Designing a minibinder against peptide methionine sulfoxide reductase

The target is a peptide methionine sulfoxide reductase from Pseudomonadota, and the sequence used here may be one domain of it. The binding site is a surface of beta strands bordered by loops.

Target sequence: MRSTCENVDGNGDFETALDALPSGYSEGVYQGRRYGVSVRRSDDGRRNSLFARELAGADIVSFNMYRLGSGNTSLKPCEMSTEKVIDFVRGFRLLGRKSS

Starting minibinder, 84 residues: SRVEREIRRLLAAVVYFLSEVSDKRIKAARIAIKFILNFYPEDMSKDEIKKMKRLLRDITNILKEPKDDKKLEMIEEVKRIINQ

The predicted pose of the binder on its target:
């Protein structure tokens, strides 16, 4: 049983995937299901927020991420596990590029 | 504006979640309102913030209501507030 919530300090894979998402609203696929994703970033780049919903279901993902001094980050899921948020961001693929 | 469209899209998600009476969907609607309040406060008027706080309170009360027919009535009021 996972007994600790893992803080995402220095997790470049998650941060890289999050930074690659466009600000504002986008649509894509996660685990074969369509999601709409809203990303908001503060002007100084220190706060990154995401809300995603399954378009044909009831799943959601929501979190805020703060970039701290030293290069560390603080990930704050909204009423869900850190693992859920990380898995979503790493596995979500945008539809904006032509798939064919 | 782009922010106004994003807030409307999030509110549409609230209406979508509340299309069925279930605790999972009501909680998802609440999280969407929390997102608006936490991440767009500088883009809303004081009246809009008050409206979002009322929605948050009303949705929380829906979760506390034990009777599904009462939940449905409360949900219709929430939808009415969103659509005005």
């Amino acid at each position: 049983m996972r007994s600790t919530c893992e803080n995402v300090d220095g997790n470049g894979d998650f941060e890289t995937a999050l930074d690659a998402l466009p600000s504002g609203y986008s649509e894509g696929v996660y685990q074969g299901r369509r999601y709409g994703v809203s990303v908001r970033r503060s002007d100084d780049g220190r706060r990154n927020s995401l809300f995603a919903r399954e378009l044909a279901g009831a799943d959601i993902v929501s979190f805020n991420m703060y970039r701290l001094g030293s290069g560390n980050t603080s990930l704050k899921p909204c009423e869900m596990s850190t693992e859920k948020v990380i898995d979503f961001v790493r596995g979500f693929r945008l539809l904006g590029r032509k798939s064919s | 504006s782009r922010v106004e469209r994003e807030i409307r899209r999030l509110l549409a998600a609230v209406v979508y979640f509340l299309s069925e009476v279930s605790d999972k969907r009501i909680k998802a609607a609440r999280i969407a309102i929390k997102f608006i309040l936490n991440f767009y406060p500088e883009d809303m008027s004081k009246d809009e913030i008050k409206k979002m706080k009322r929605l948050l309170r009303d949705i929380t009360n829906i979760l506390k209501e034990p009777k599904d027919d009462k939940k449905l009535e409360m949900i219709e009021e929430v939808k009415r507030i969103i659509n005005q």

The target's strands present hydrophobic F51 and I60, along with Y25 and the arginines R40, R47 and R53. Its loops contribute G57, A58, C78 and E79. The binder's first helix lies along target Y25, F51 and R53, while its second runs from A58 past I60 and F51 to R40.

All structures and binding effects described here are computed, and none has been measured. Each step makes a substitution in the parent sequence, meaning the best design so far, and only a predicted improvement is carried forward.

Step 1, A32F, gives a large predicted loss. Binder A32, in the second helix, rests its methyl group against target F51. With phenylalanine there, the binder cannot be placed reliably on the target. The likely reason is that the helix lies too close to F51 to admit another ring.

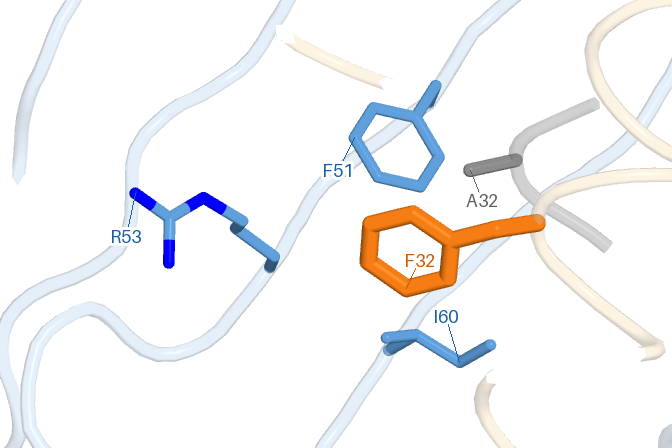
Binder A32F, with the old side chain in gray, the new one in orange, and target F51, R53 and I60 in blue. Here and below, any dashes link polar atoms that lie close in one sampled model; only those that persist from model to model count as bonds in the text.

Step 2, N38D, leaves predicted binding essentially unchanged. This second-helix residue hydrogen bonds to target R47 through its backbone, and aspartate does the same. A backbone bond needs no particular side chain, and the added negative charge brings no evident benefit despite the nearby arginine.

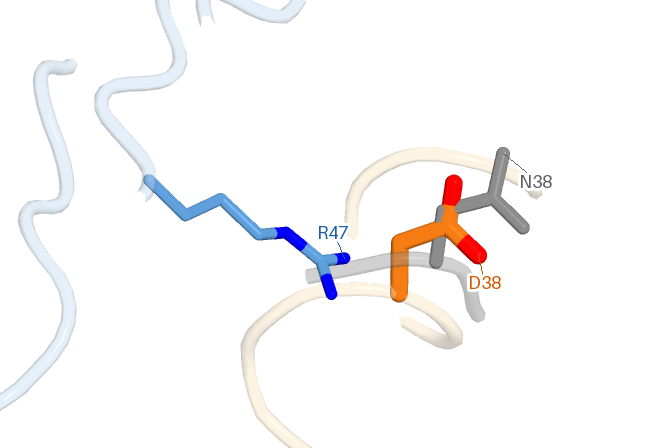
Binder N38D beside target R47.

In step 3, I31W, predicted binding is greatly reduced. Binder I31 reaches from the second helix to target F51 and I60 on the strands and C78 and E79 in a loop. The tryptophan variant has no dependable bound arrangement, which suggests that its broad, rigid ring does not fit among these residues.

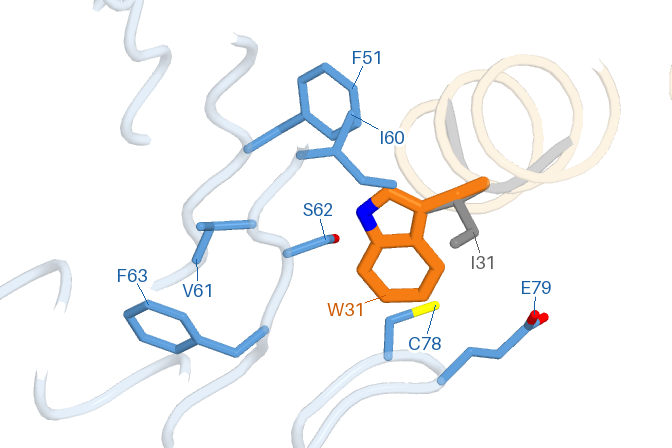
Binder I31W laid onto the parent's pose, with target residues including F51, I60, C78 and E79.

Step 4, R9M, is predicted to bind more weakly. Arginine and methionine both lie against target Y25 from the first helix. Elsewhere, binder K34 gains contact with target C78, and binder Y16 stops packing against target G57. These small shifts do not clearly explain the loss.

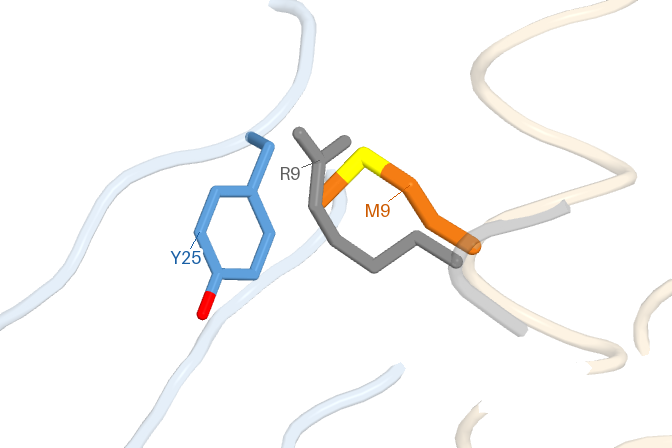
Binder R9M next to target Y25.

Step 5, A13F, brings a predicted loss. Binder A13, in the first helix, touches target R53, and phenylalanine reaches F51 as well. Extra contact need not mean a better fit: the ring may hold the helix away from its preferred position on the strands.

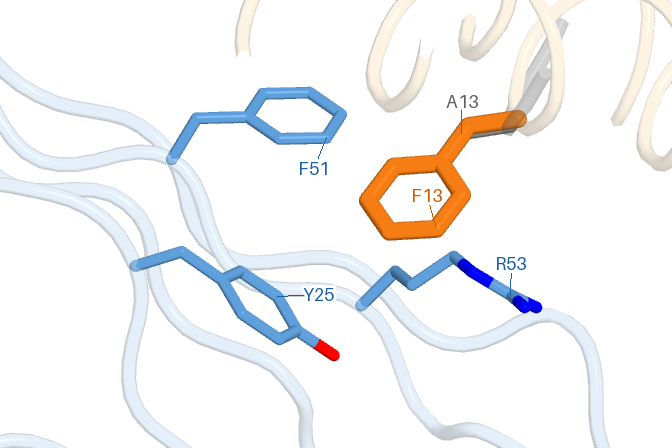
Binder A13F with target Y25, F51 and R53.

With A28V, step 6, predicted binding is reduced. Both side chains meet target I60 from the second helix, so valine adds bulk without finding a new partner. Its branched side chain may crowd I60, and it is also generally less favorable in a helix than alanine.

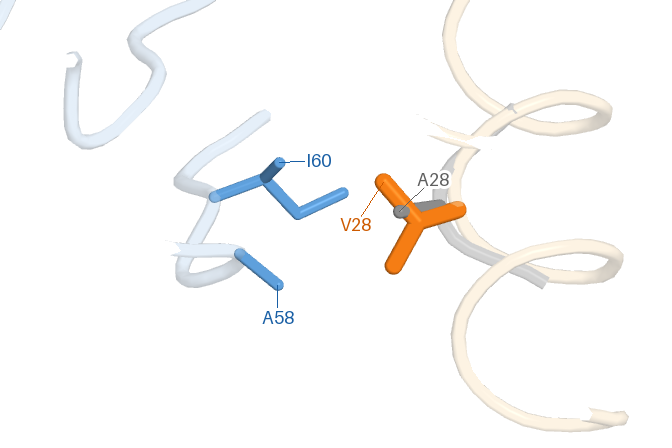
Binder A28V near target A58 and I60.

Step 7, F17L, gives a predicted gain. Binder F17, in the first helix, contacts target R53, A58 and I60, whereas leucine keeps only A58. The lost contacts do not themselves explain the gain, though a smaller side chain may let the helices settle more comfortably. F17L joins the parent sequence.

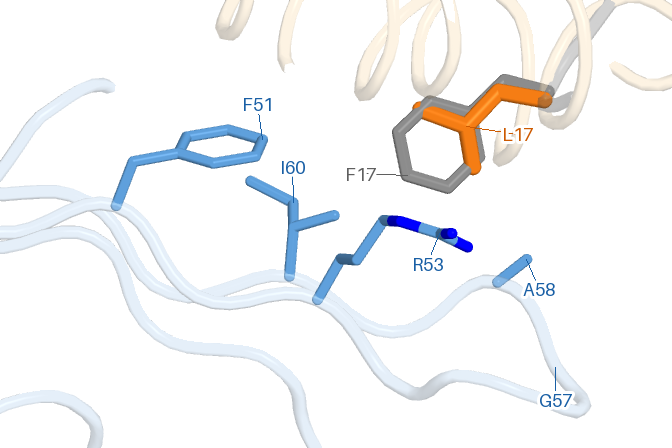
Binder F17L among target F51, R53, G57, A58 and I60.

Step 8, A32Y, is predicted to bind far more weakly. Where alanine sits against target F51, tyrosine leaves the binder without a trustworthy placement. This echoes the phenylalanine result, and a hydroxyl group presumably does nothing to relieve the crowding caused by a ring.

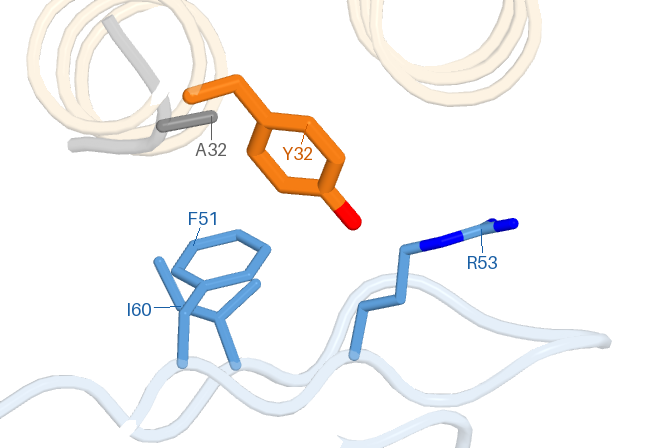
Binder A32Y with target F51, R53 and I60.

Step 9, I31Y, causes a large predicted loss. Of isoleucine's target partners, tyrosine retains C78 and gives up F51, I60 and E79. Binder K34 also loses its salt bridge to target E79, and binder L17 shifts from target A58 to I60. New contacts, from binder K27 to target E79 and binder F35 to target S38, do not compensate. An aromatic ring again seems the wrong shape here.

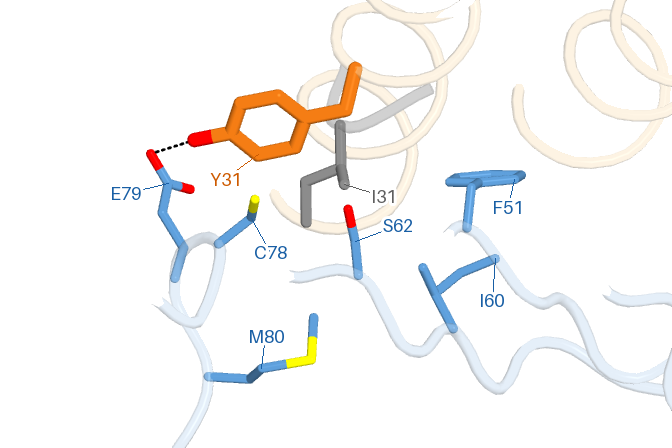
Binder I31Y amid target F51, I60, S62, C78, E79 and M80.

In step 10, A13G, predicted binding is improved. Alanine packs against target R53, while glycine hardly reaches it, and binder L17 now meets R53. Glycine usually costs a helix some stability, but removing the methyl group may allow a closer approach, consistent with the loss from phenylalanine. The parent sequence now carries A13G+F17L.

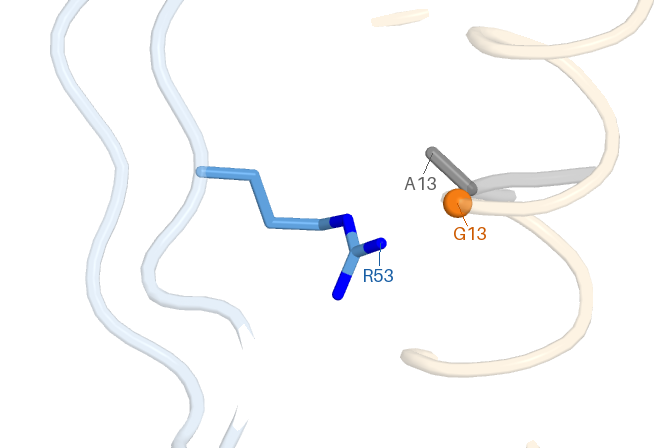
Binder A13G beside target R53.

Step 11, A32M, sharply reduces predicted binding. Methionine keeps alanine's contact with target F51 and extends to R53. Binder Y16 leaves R53 and engages target A56, while binder F35 picks up target S38. Even a flexible side chain appears too large here, perhaps fitting only by displacing its neighbors.

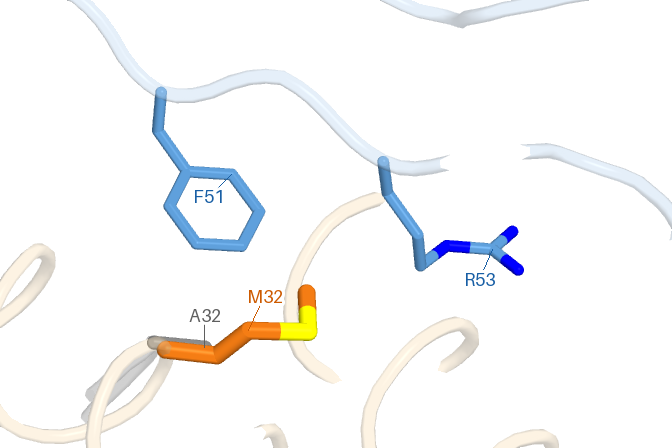
Binder A32M with target F51 and R53.

Step 12, D43N, makes little predicted difference. In the second helix, the salt bridge from binder D43 to target R40 becomes a hydrogen bond, and binder F35 gains contact with target S38 and R40. A neutral polar partner for R40 seems sufficient, but the parent keeps aspartate.

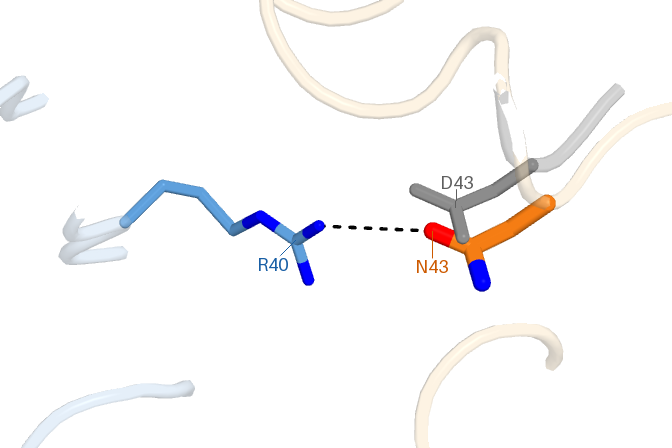
Binder D43N next to target R40.

Step 13, A32S, produces a large predicted loss. Serine still touches target F51, but binder F39 loses target R47 and N64, while binder E6 gains a hydrogen bond to target S38. Serine is scarcely larger than alanine, so bulk alone cannot account for position 32. Burying a hydroxyl against F51 is probably costly, implying a need for a side chain both small and nonpolar.

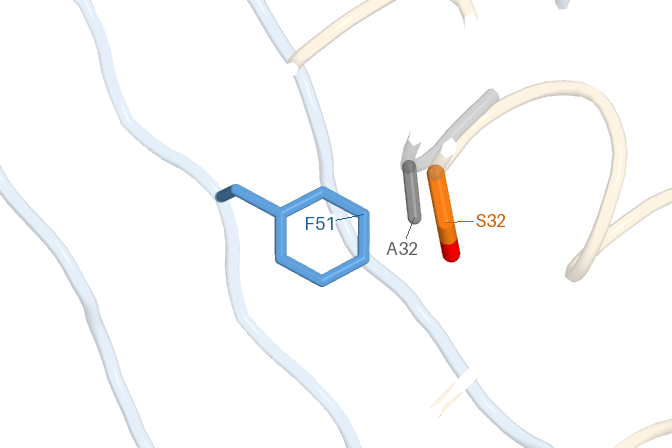
Binder A32S beside target F51.

With L10E, step 14, the design is predicted to bind much more weakly. Binder L10, in the first helix, packs against target F51, and glutamate trades this for a hydrogen bond to target S38. Binder Y16 also shifts to target A56, losing its R53 contact and its hydrogen bond to G57. The new polar bonds probably cannot repay the loss of hydrophobic cover on F51.

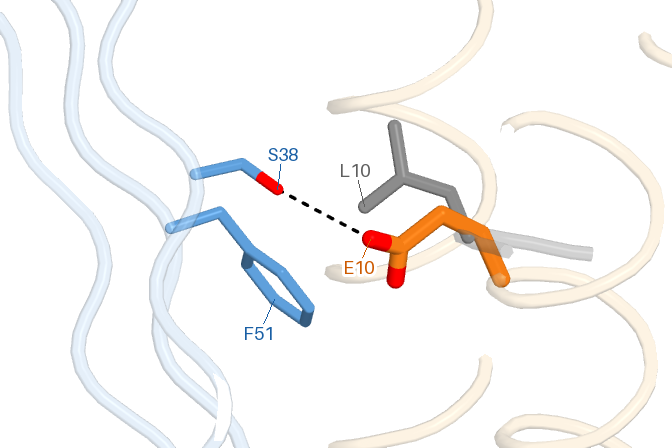
Binder L10E with target S38 and F51.

Step 15, F39S, is predicted to bind more tightly. Binder F39, in the second helix, lies against target R47, S49 and N64. Serine gives up those contacts, keeps the backbone hydrogen bond to target R40 and now packs against that arginine too. Binder F35 also reaches target S38. This polar patch may suit a small polar residue better than an aromatic ring. The parent sequence becomes A13G+F17L+F39S.

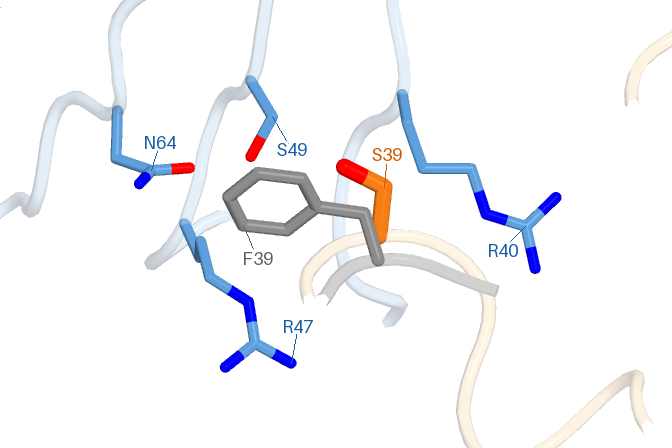
Binder F39S among target R40, R47, S49 and N64.

Step 16, R9M, leaves predicted binding about the same. Contact with target Y25 persists, and binder Y16 loses a hydrogen bond to the backbone of target L55. The same substitution gives a predicted loss in step 4, so its effect seems to depend on the surrounding sequence. Arginine stays.

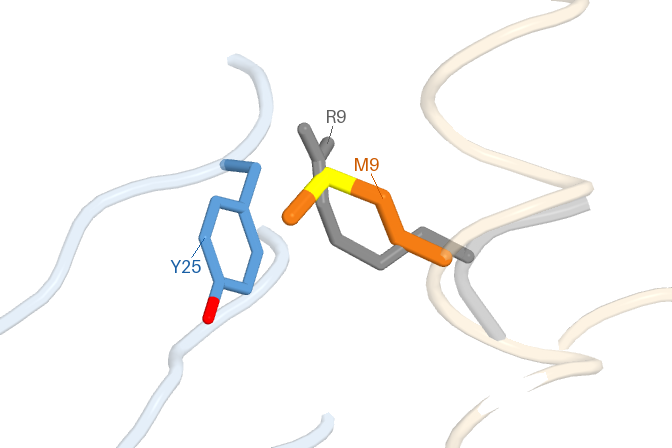
Binder R9M alongside target Y25.

In step 17, Y16K, predicted binding is roughly unchanged. From the first helix, binder Y16 contacts target R53 and G57 and hydrogen bonds to the backbones of L55 and G57, whereas lysine only grazes R53. The contacts do not explain why so much can be given up at so little cost. The parent retains tyrosine.

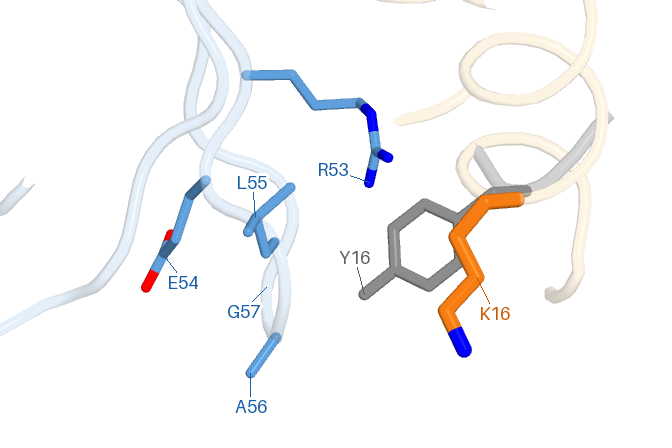
Binder Y16K with target R53, E54, L55, A56 and G57.

Step 18, G13I, results in a predicted loss. Unlike glycine, isoleucine packs against target F51 and R53, but binder L17 loses the R53 contact that appears in step 10. Alanine, phenylalanine and isoleucine together suggest that a side chain at this position gets in the way.

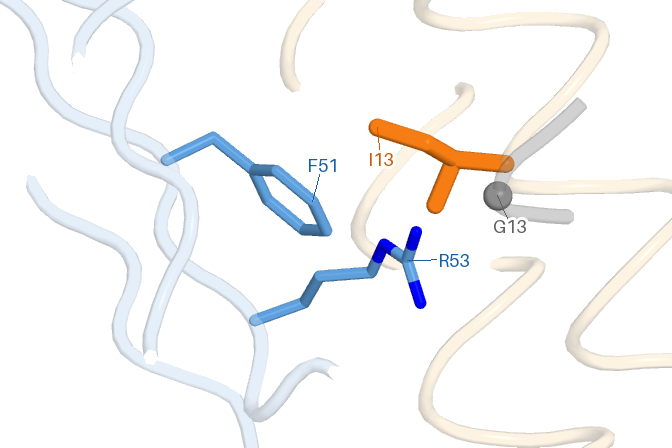
Binder G13I near target F51 and R53.

Step 19, I31Q, has no clear effect on predicted binding. Glutamine preserves the contacts with target F51, I60 and C78, loses E79, and both touches and hydrogen bonds to S62. Set beside tryptophan and tyrosine, it suggests that shape matters more here than strict hydrophobicity, at least when the polar group finds a partner. Isoleucine is kept.

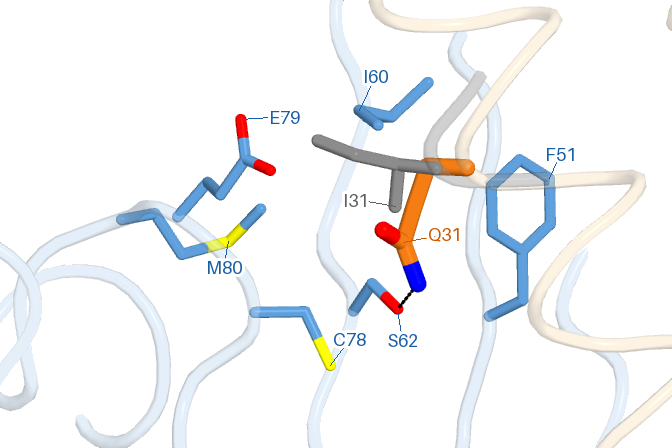
Binder I31Q amid target F51, I60, S62, C78, E79 and M80.

The best design overall is A13G+F17L+F39S. It shows a large predicted gain over the start, and its interface is modelled with confidence. Each retained substitution makes a side chain smaller.

Final sequence: SRVEREIRRLLAGVVYLLSEVSDKRIKAARIAIKFILNSYPEDMSKDEIKKMKRLLRDITNILKEPKDDKKLEMIEEVKRIINQ

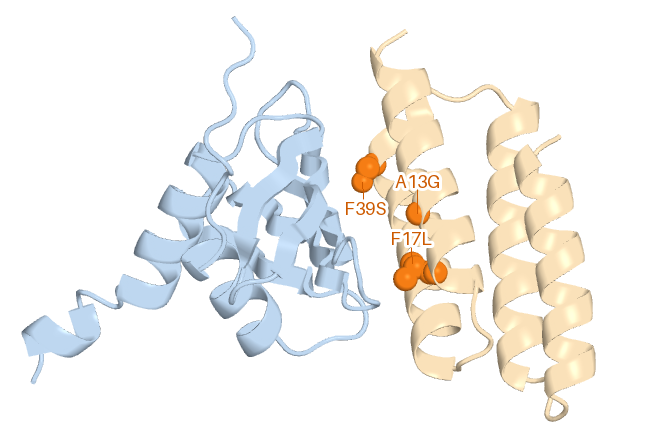
The final complex, with the target in pale blue, the binder in pale orange and the side chains that differ from the start as orange spheres.

The predictions favor a binder that fits closely around target F51 and I60, using L10, A28, I31, A32 and F35. Position 32 is especially demanding, preferring small, nonpolar alanine to every alternative tried. Position 28 prefers alanine to valine, and position 10 prefers hydrophobic leucine to glutamate. Position 31 accepts a medium-sized, nonaromatic side chain, either isoleucine or glutamine. Binder F35 is never varied, so its role is inferred from contacts alone.

Around this core, the predictions favor glycine at binder position 13 and leucine at 17, both facing target R53, and serine at 39, facing target R40. Binder R30 and K34 form salt bridges with target E79, though neither is tested by substitution. Binder positions 16, 38 and 43 tolerate the replacements tried, and position 9 does so in one background. The changes to avoid are added bulk at 13, 28 or 32, aromatic rings at 31, and polar replacements at 10 or 32, where the binder covers target F51.